An aspartate sits in a loop just ahead of a strand in the target, a Microcella response regulator containing a CheY-like receiver domain. The starting nanobody lays its CDR3 along this loop, with CDR2 alongside.

Target sequence: MAAPDRPATVVVADDDDLVRTVLRMALSSMSLTVREAADSRALAAAVDDGAVDLTILDISIPGPGLAANVALVREAAPDARILILSGDTEVPASEAPLIDDFARKPIDLDELRSRVSHLLGTPSASTP

Starting nanobody: DVQLVESGGGLVHPGGSLRLSCAASGRTSSSLVTGWFRQAPGKDREFVAAIDGYGESAYYADSVQGRFTISRDNDKNSVYLQMNSLKPEDTAVYYCAAKLNFRGYNEPEKYDYWGRGTQVTVSS

Predicted starting complex, target first:
């Protein structure tokens, strides 16, 4: 089992300051570089600021909407994983094939870490 | 290292219902995205439905939307396809398949694990 050479970079894109703080704290135990964005413009800057391995994207983040935000991430980081966070809004079928995982708010922090580990390919207790 | 076994296929009259099951076993079989695909004689394998590894999101082919429901029971490590209002054009071998992440859930070539299939026949 080989560890990555550098910490994975995760972008947390959510306009709710408390949600971003909770997510950053939950991820702090995972040896990750975390970038934050409060809107789509900040998201664009965050994904352009070097390699990104995962974007945790609030479906309702202020800006041009889910489809544009997904395209923005895919254009800047074609291989990055996308985890959508949503309260009650479903991801449309037109975008769903481009999304790697979906989670509902509020999210259990142990579950969040498990999903992030899975998406990044980091080792877990139940490996194949 | 993941094995998938389908069951629940059979013969049913038009308008009837069937429930297919996909039981997963082997290492790290939990949290896998599961899809159902079907193949009628002389046709390509086509997407039917998919559910994420946590049972939170499900997506369907247009031809089955509103008639089929996919669900997950993580305690039994199983995924189900409830098929209602069956039509003769639903006749096919139904396959369950699994993959690690949801991207490309409707593309059969993106799936890593496949069952052997179960026959569903809708006929008078």
């Amino acid at each position: 089992m080989a560890a990555p050479d550098r910490p994975a970079t995760v972008v947390v894109a959510d306009d709710d300051d408390l949600v971003r703080t909770v997510l950053r704290m939950a991820l702090s135990s995972m040896s990750l570089t975390v970038r934050e964005a409060a809107d789509s413009r900040a998201l664009a800057a965050a994904v352009d600021d070097g390699a990104v391995d995962l974007t945790i994207l609030d479906i309702s983040i202020p800006g041009p909407g889910l489809a544009a935000n997904v395209a923005l991430v895919r254009e800047a980081a074609p291989d990055a994983r996308i985890l959508i966070l949503s309260g009650d809004t479903e991801v449309p079928a037109s975008e769903a094939p481009l999304i790697d995982d979906f989670a509902r708010k509020p999210i259990d922090l142990d579950e969040l870490r498990s999903r992030v580990s899975h998406l990044l390919g980091t080792p877990s207790a139940s490996t194949p | 290292d993941v094995q998938l076994v389908e069951s629940g296929g059979g013969l049913v009259h038009p308008g009837g219902s069937l429930r297919l099951s996909c039981a997963a076993s082997g290492r790290t079989s939990s949290s896998l995205v599961t899809g159902w695909f079907r193949q009628a004689p002389g046709k390509d394998r086509e997407f039917v439905a998919a559910i994420d590894g946590y049972g939170e999101s499900a997506y369907y082919a247009d031809s089955v939307q509103g008639r089929f429901t996919i669900s997950r029971d993580n305690d039994k490590n199983s995924v189900y396809l409830q098929m209602n209002s069956l039509k003769p054009e639903d006749t096919a071998v139904y396959y369950c398949a699994a993959k690690l992440n949801f991207r490309g859930y409707n593309e059969p070539e993106k799936y890593d694990y496949w069952g052997r299939g179960t026959q569903v026949t809708v006929s008078s």

Every structure and effect described here comes from computational prediction, not from measurement. Residues are numbered sequentially along each chain, without an antibody numbering scheme. Each step mutates the parent, the best design so far.

## Step 1: Arg103 to Gln

The binder's Arg103, in CDR3, forms a salt bridge with that aspartate, target Asp100. It also packs on target Leu98 and hydrogen bonds to the backbone of Ala80 and Ile99, although the like charges of Arg74 and Arg81 lie close. Changing it to Gln is predicted to be harmful, and no reliable pose emerges. Glutamine is shorter and neutral, so lost reach and charge may outweigh any relief from repulsion.

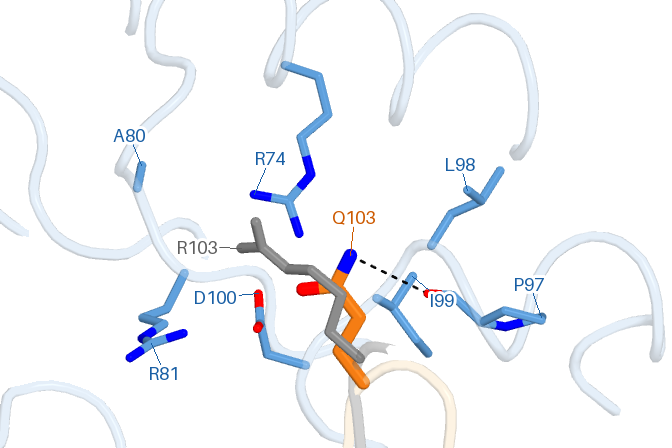
Arg103 to Gln near target Arg74, Ala80 and Asp100, with the old side chain gray, the new one orange and target residues blue. Here and below, any dashes link polar atoms that lie close in one sampled model; a bond that most other predictions lack is treated as absent in the text.

## Step 2: Tyr105 to Trp

In CDR3, Tyr105 rests on the target's helical Ala96 and Pro97. With Trp here, predicted affinity is lower and the docking becomes uncertain. The larger indole may fit this small nonpolar patch poorly.

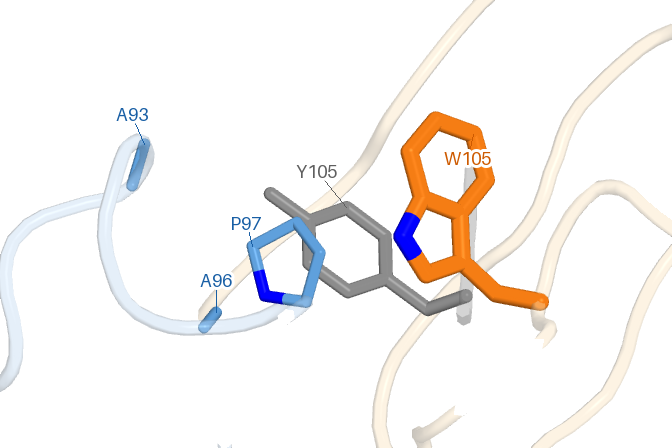
Tyr105 to Trp beside target Ala93, Ala96 and Pro97.

## Step 3: Tyr59 to Phe

Tyr59 in CDR2 packs on target Val91, Ala93 and Ala96 and hydrogen bonds to the Val91 backbone. The Phe variant scores below the parent and has no dependable pose. Only the hydroxyl is removed, suggesting that its hydrogen bond helps position the ring.

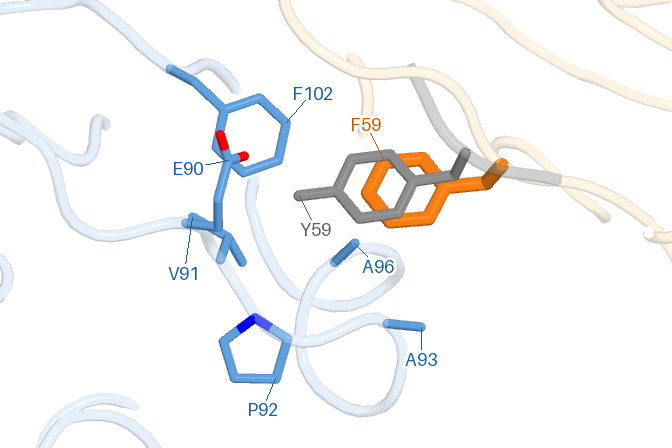
Tyr59 to Phe near target Val91, Ala93 and Ala96.

## Step 4: Tyr54 to Arg

Another CDR2 tyrosine, Tyr54, lies against target Arg115. Mutating it to Arg lowers predicted affinity and leaves the complex poorly defined. Losing the tyrosine's fit is a likely cause, and facing one positive charge with another may add to the cost.

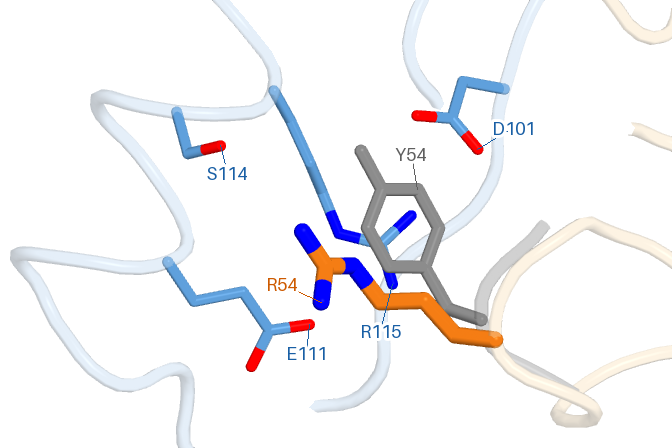
Tyr54 to Arg near target Asp101, Glu111 and Arg115.

## Step 5: Arg103 to Val

Val replaces the binder arginine that pairs with target Asp100 and reaches the Ala80 backbone. The mutation is predicted to be harmful, with no trustworthy placement of the nanobody. Like glutamine, valine lacks arginine's length and charge, which points to the same explanation.

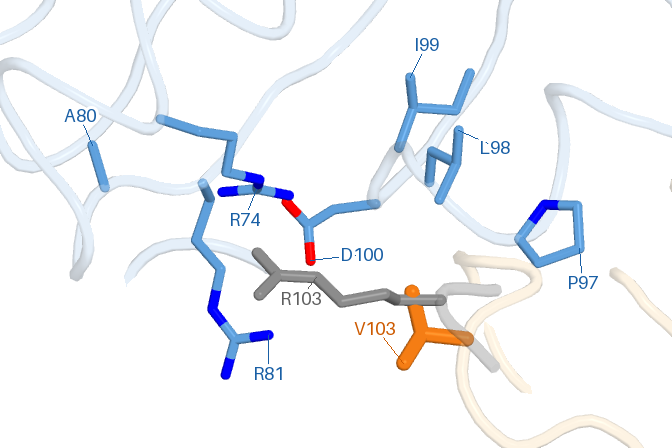
Arg103 to Val among target Ala80, Leu98 and Asp100.

## Step 6: Tyr54 to Gly

This mutation removes the binder side chain that packs on target Arg115. The variant scores below the parent, and its pose is unresolved. Glycine adds no charge, so losing the tyrosine itself appears to be costly.

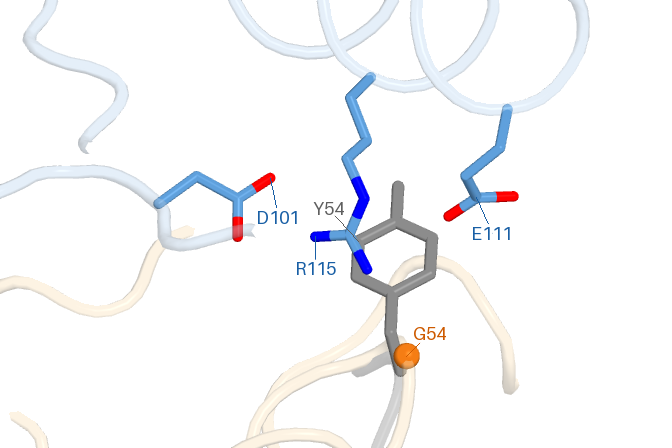
Tyr54 to Gly beside target Asp101, Glu111 and Arg115.

## Step 7: Ser57 to Leu

Ser57 in CDR2 touches Phe102 on the target's strand. Leu here is predicted to be helpful, and this variant becomes the parent. Leu57 packs on both target Phe102 and Val91, plausibly covering this hydrophobic surface better than a small polar residue can.

Its neighbours adjust too. Binder Glu56 gives up a salt bridge with target Arg115 and settles on Phe102, binder Tyr59 stops packing on Val91, and binder Asp52 comes near the like charge of target Asp101.

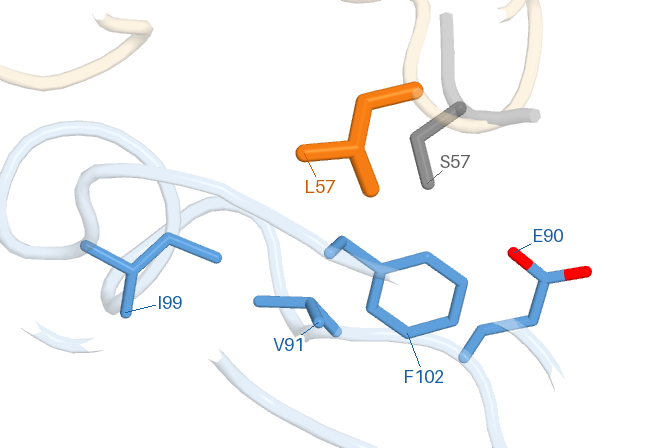
Ser57 to Leu beside target Val91 and Phe102.

## Step 8: Ser31 to Gly and Leu100 to Gly

In the parent, Ser31 in CDR1 has no steady target contact, and Leu100 in CDR3 only grazes target His118. With Gly at both, predicted affinity is higher, and the pair is carried forward. Gly100 makes a backbone hydrogen bond to His118, which Gly31 just brushes. Smaller side chains may let the loops approach that helix more closely, but neither mutation can be credited separately.

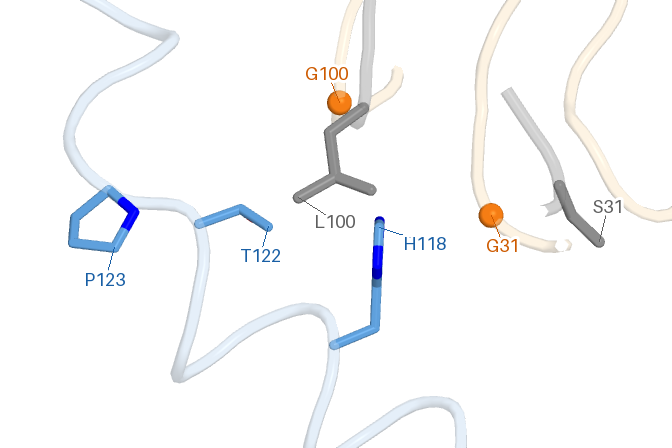
Ser31 to Gly and Leu100 to Gly near target His118, Thr122 and Pro123.

## Step 9: Asn106 to Thr

Asn106 in CDR3 makes only glancing contact with target Pro97. The Thr variant scores far below the parent and cannot be placed reliably. So light a contact does not explain the loss; perhaps the branched side chain disturbs the loop's shape.

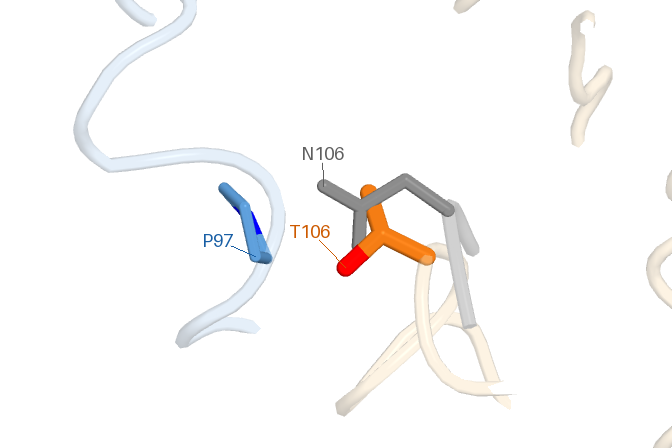
Asn106 to Thr beside target Pro97.

## Step 10: Lys99 to Pro

Lys99, at the base of CDR3, has no lasting contact with the target. Pro here is predicted to be very harmful, leaving no credible pose. Contacts offer no explanation, but proline restricts the backbone and removes an amide hydrogen, which could misdirect the loop.

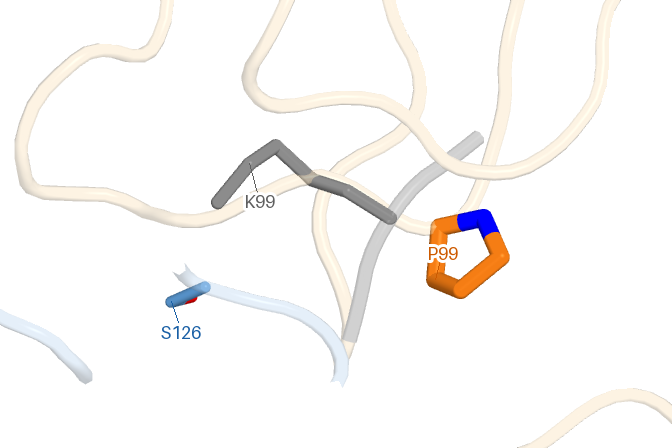
Lys99 to Pro, overlaid on the parent's pose, with target Ser126.

## Step 11: Tyr54 to Phe

Binder Tyr54 now packs on target Asp101 as well as Arg115. With Phe, predicted affinity is much lower and the binding mode is uncertain. Even keeping the ring is not enough. All three replacements suggest a need for the whole phenol, whose polar tip may suit these charged neighbours, although no specific hydrogen bond accounts for it.

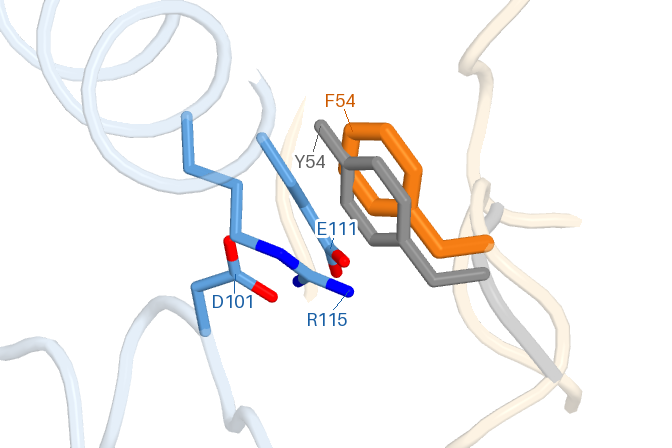
Tyr54 to Phe near target Asp101 and Arg115.

## Step 12: Leu57 to Ser

This reversion shrinks the binder leucine that now packs on target Phe102. It scores below the parent, so Leu57 stays. Ser57 still touches Phe102, but binder Glu56 leaves that ring and its salt bridge with target Arg104. It instead bonds to the Arg104 backbone and pairs with Arg115, close to the like-charged Glu111. As in step 7, leucine seems to help both directly and by positioning its neighbour.

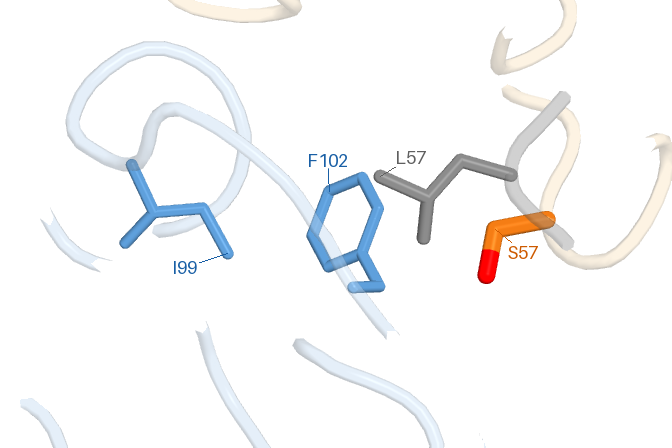
Leu57 to Ser beside target Ile99 and Phe102.

## Step 13: Gly104 to Ile

Gly104 in CDR3 shares a backbone-to-backbone hydrogen bond with target Pro97. Introducing Ile sharply lowers predicted affinity, and no convincing complex forms in the prediction. A bulky, branched residue probably cannot adopt glycine's conformation or fit so close to the target.

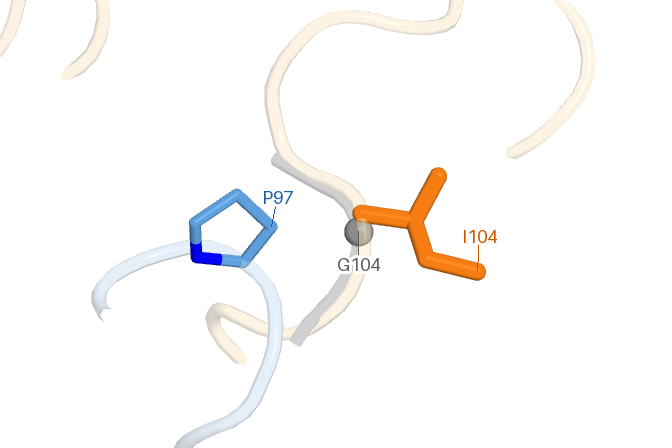
Gly104 to Ile beside target Pro97.

## Step 14: Asn101 to Thr

Asn101 in CDR3 packs on target Asp100. Mutation to Thr is predicted to be very helpful, giving a new parent. Thr101 keeps that contact, adds a hydrogen bond to Asp100, and packs on target Arg81 and Thr122. Its hydroxyl and methyl likely let one compact side chain both engage the aspartate and fill the adjoining space.

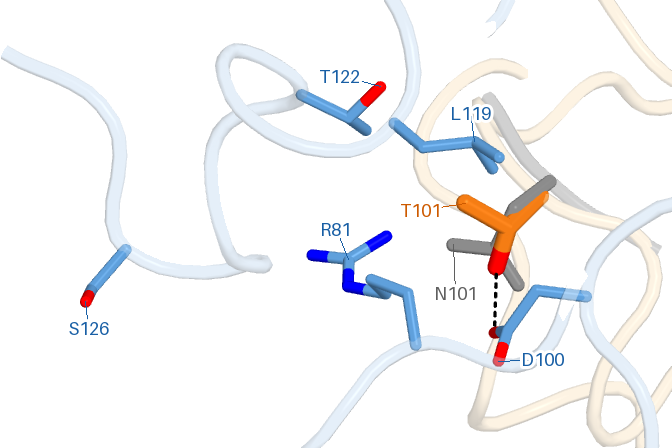
Asn101 to Thr among target Arg81, Asp100 and Thr122.

## Step 15: Gly31 to Leu and Tyr105 to Trp

Binder Gly31 lightly touches target His118, while binder Tyr105 covers Ala96 and Pro97. Enlarging them to Leu and Trp gives a variant that scores far below the parent, without a reliable pose. Trp105 alone was unfavorable in step 2 and may contribute again, but the share due to Leu31 is unknown.

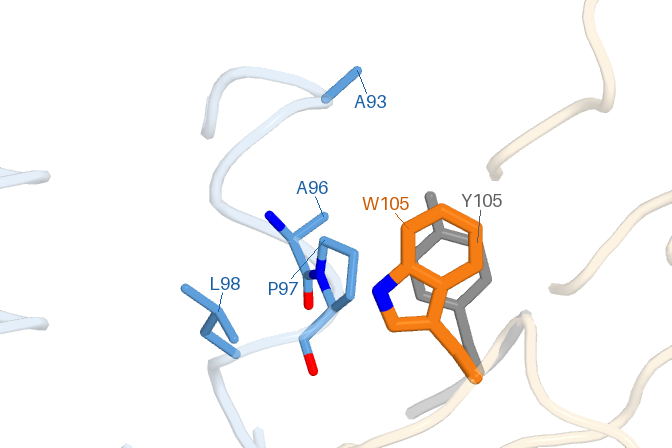
Tyr105 to Trp, with the variant overlaid on the parent's pose, near target Ala96 and Pro97.

## Step 16: Phe102 to Leu

The binder's own Phe102, in CDR3, packs on target Ala96 and Asp100 and pairs backbones with Asp100. With Leu, predicted affinity is lower. Leu102 keeps the backbone bond and touches target Asp100 and Asp101, but no longer Ala96. Binder Tyr59 loses its Val91 hydrogen bond and Ala93 contact, while binder Glu56 leaves target Phe102 and pairs with Arg115. The ring may therefore help brace CDR2 against the target.

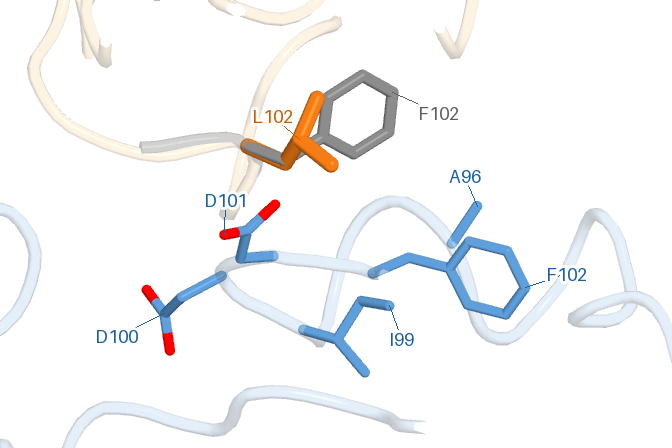
Binder Phe102 to Leu near target Ala96, Asp100 and Asp101.

## What this target wants

The best design is the parent from step 14, carrying Ser31 to Gly, Ser57 to Leu, Leu100 to Gly and Asn101 to Thr. It scores far above the starting nanobody, with a confidently predicted interface.

Final sequence: DVQLVESGGGLVHPGGSLRLSCAASGRTSSGLVTGWFRQAPGKDREFVAAIDGYGELAYYADSVQGRFTISRDNDKNSVYLQMNSLKPEDTAVYYCAAKGTFRGYNEPEKYDYWGRGTQVTVSS

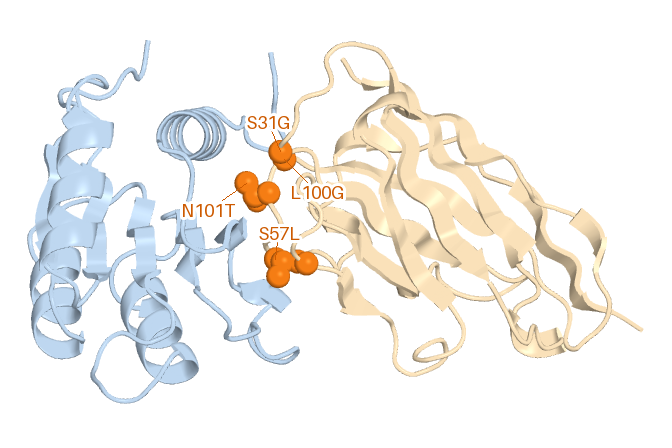
The final complex, with the target pale blue, the binder pale orange and side chains that differ from the start as orange spheres.

The predictions favor a CDR3 whose backbone pairs with target Pro97, Ile99 and Asp100. Along it, they favor a compact hydrogen-bonding Thr101, an aromatic Phe102, an unhindered Gly104 and Tyr105 over target Ala96 and Pro97. Binder Arg103 seems to offer reach as well as charge: it ends up bonded to the target's Pro78 backbone and packed on Arg74, Leu98 and Asp100, without its original salt bridge. Glycines at binder positions 31 and 100 are favored as a pair near target His118.

In CDR2, the predictions favor hydrophobic Leu57 against target Phe102 and intact tyrosines at 54 and 59, facing target Arg115 and the Val91 backbone respectively. They argue against removing those hydroxyls, shortening Arg103 or adding bulk at binder positions 104 and 105. They also disfavor Pro99 and Thr106 in the binder, where residues that scarcely meet the target may still hold the loop in shape.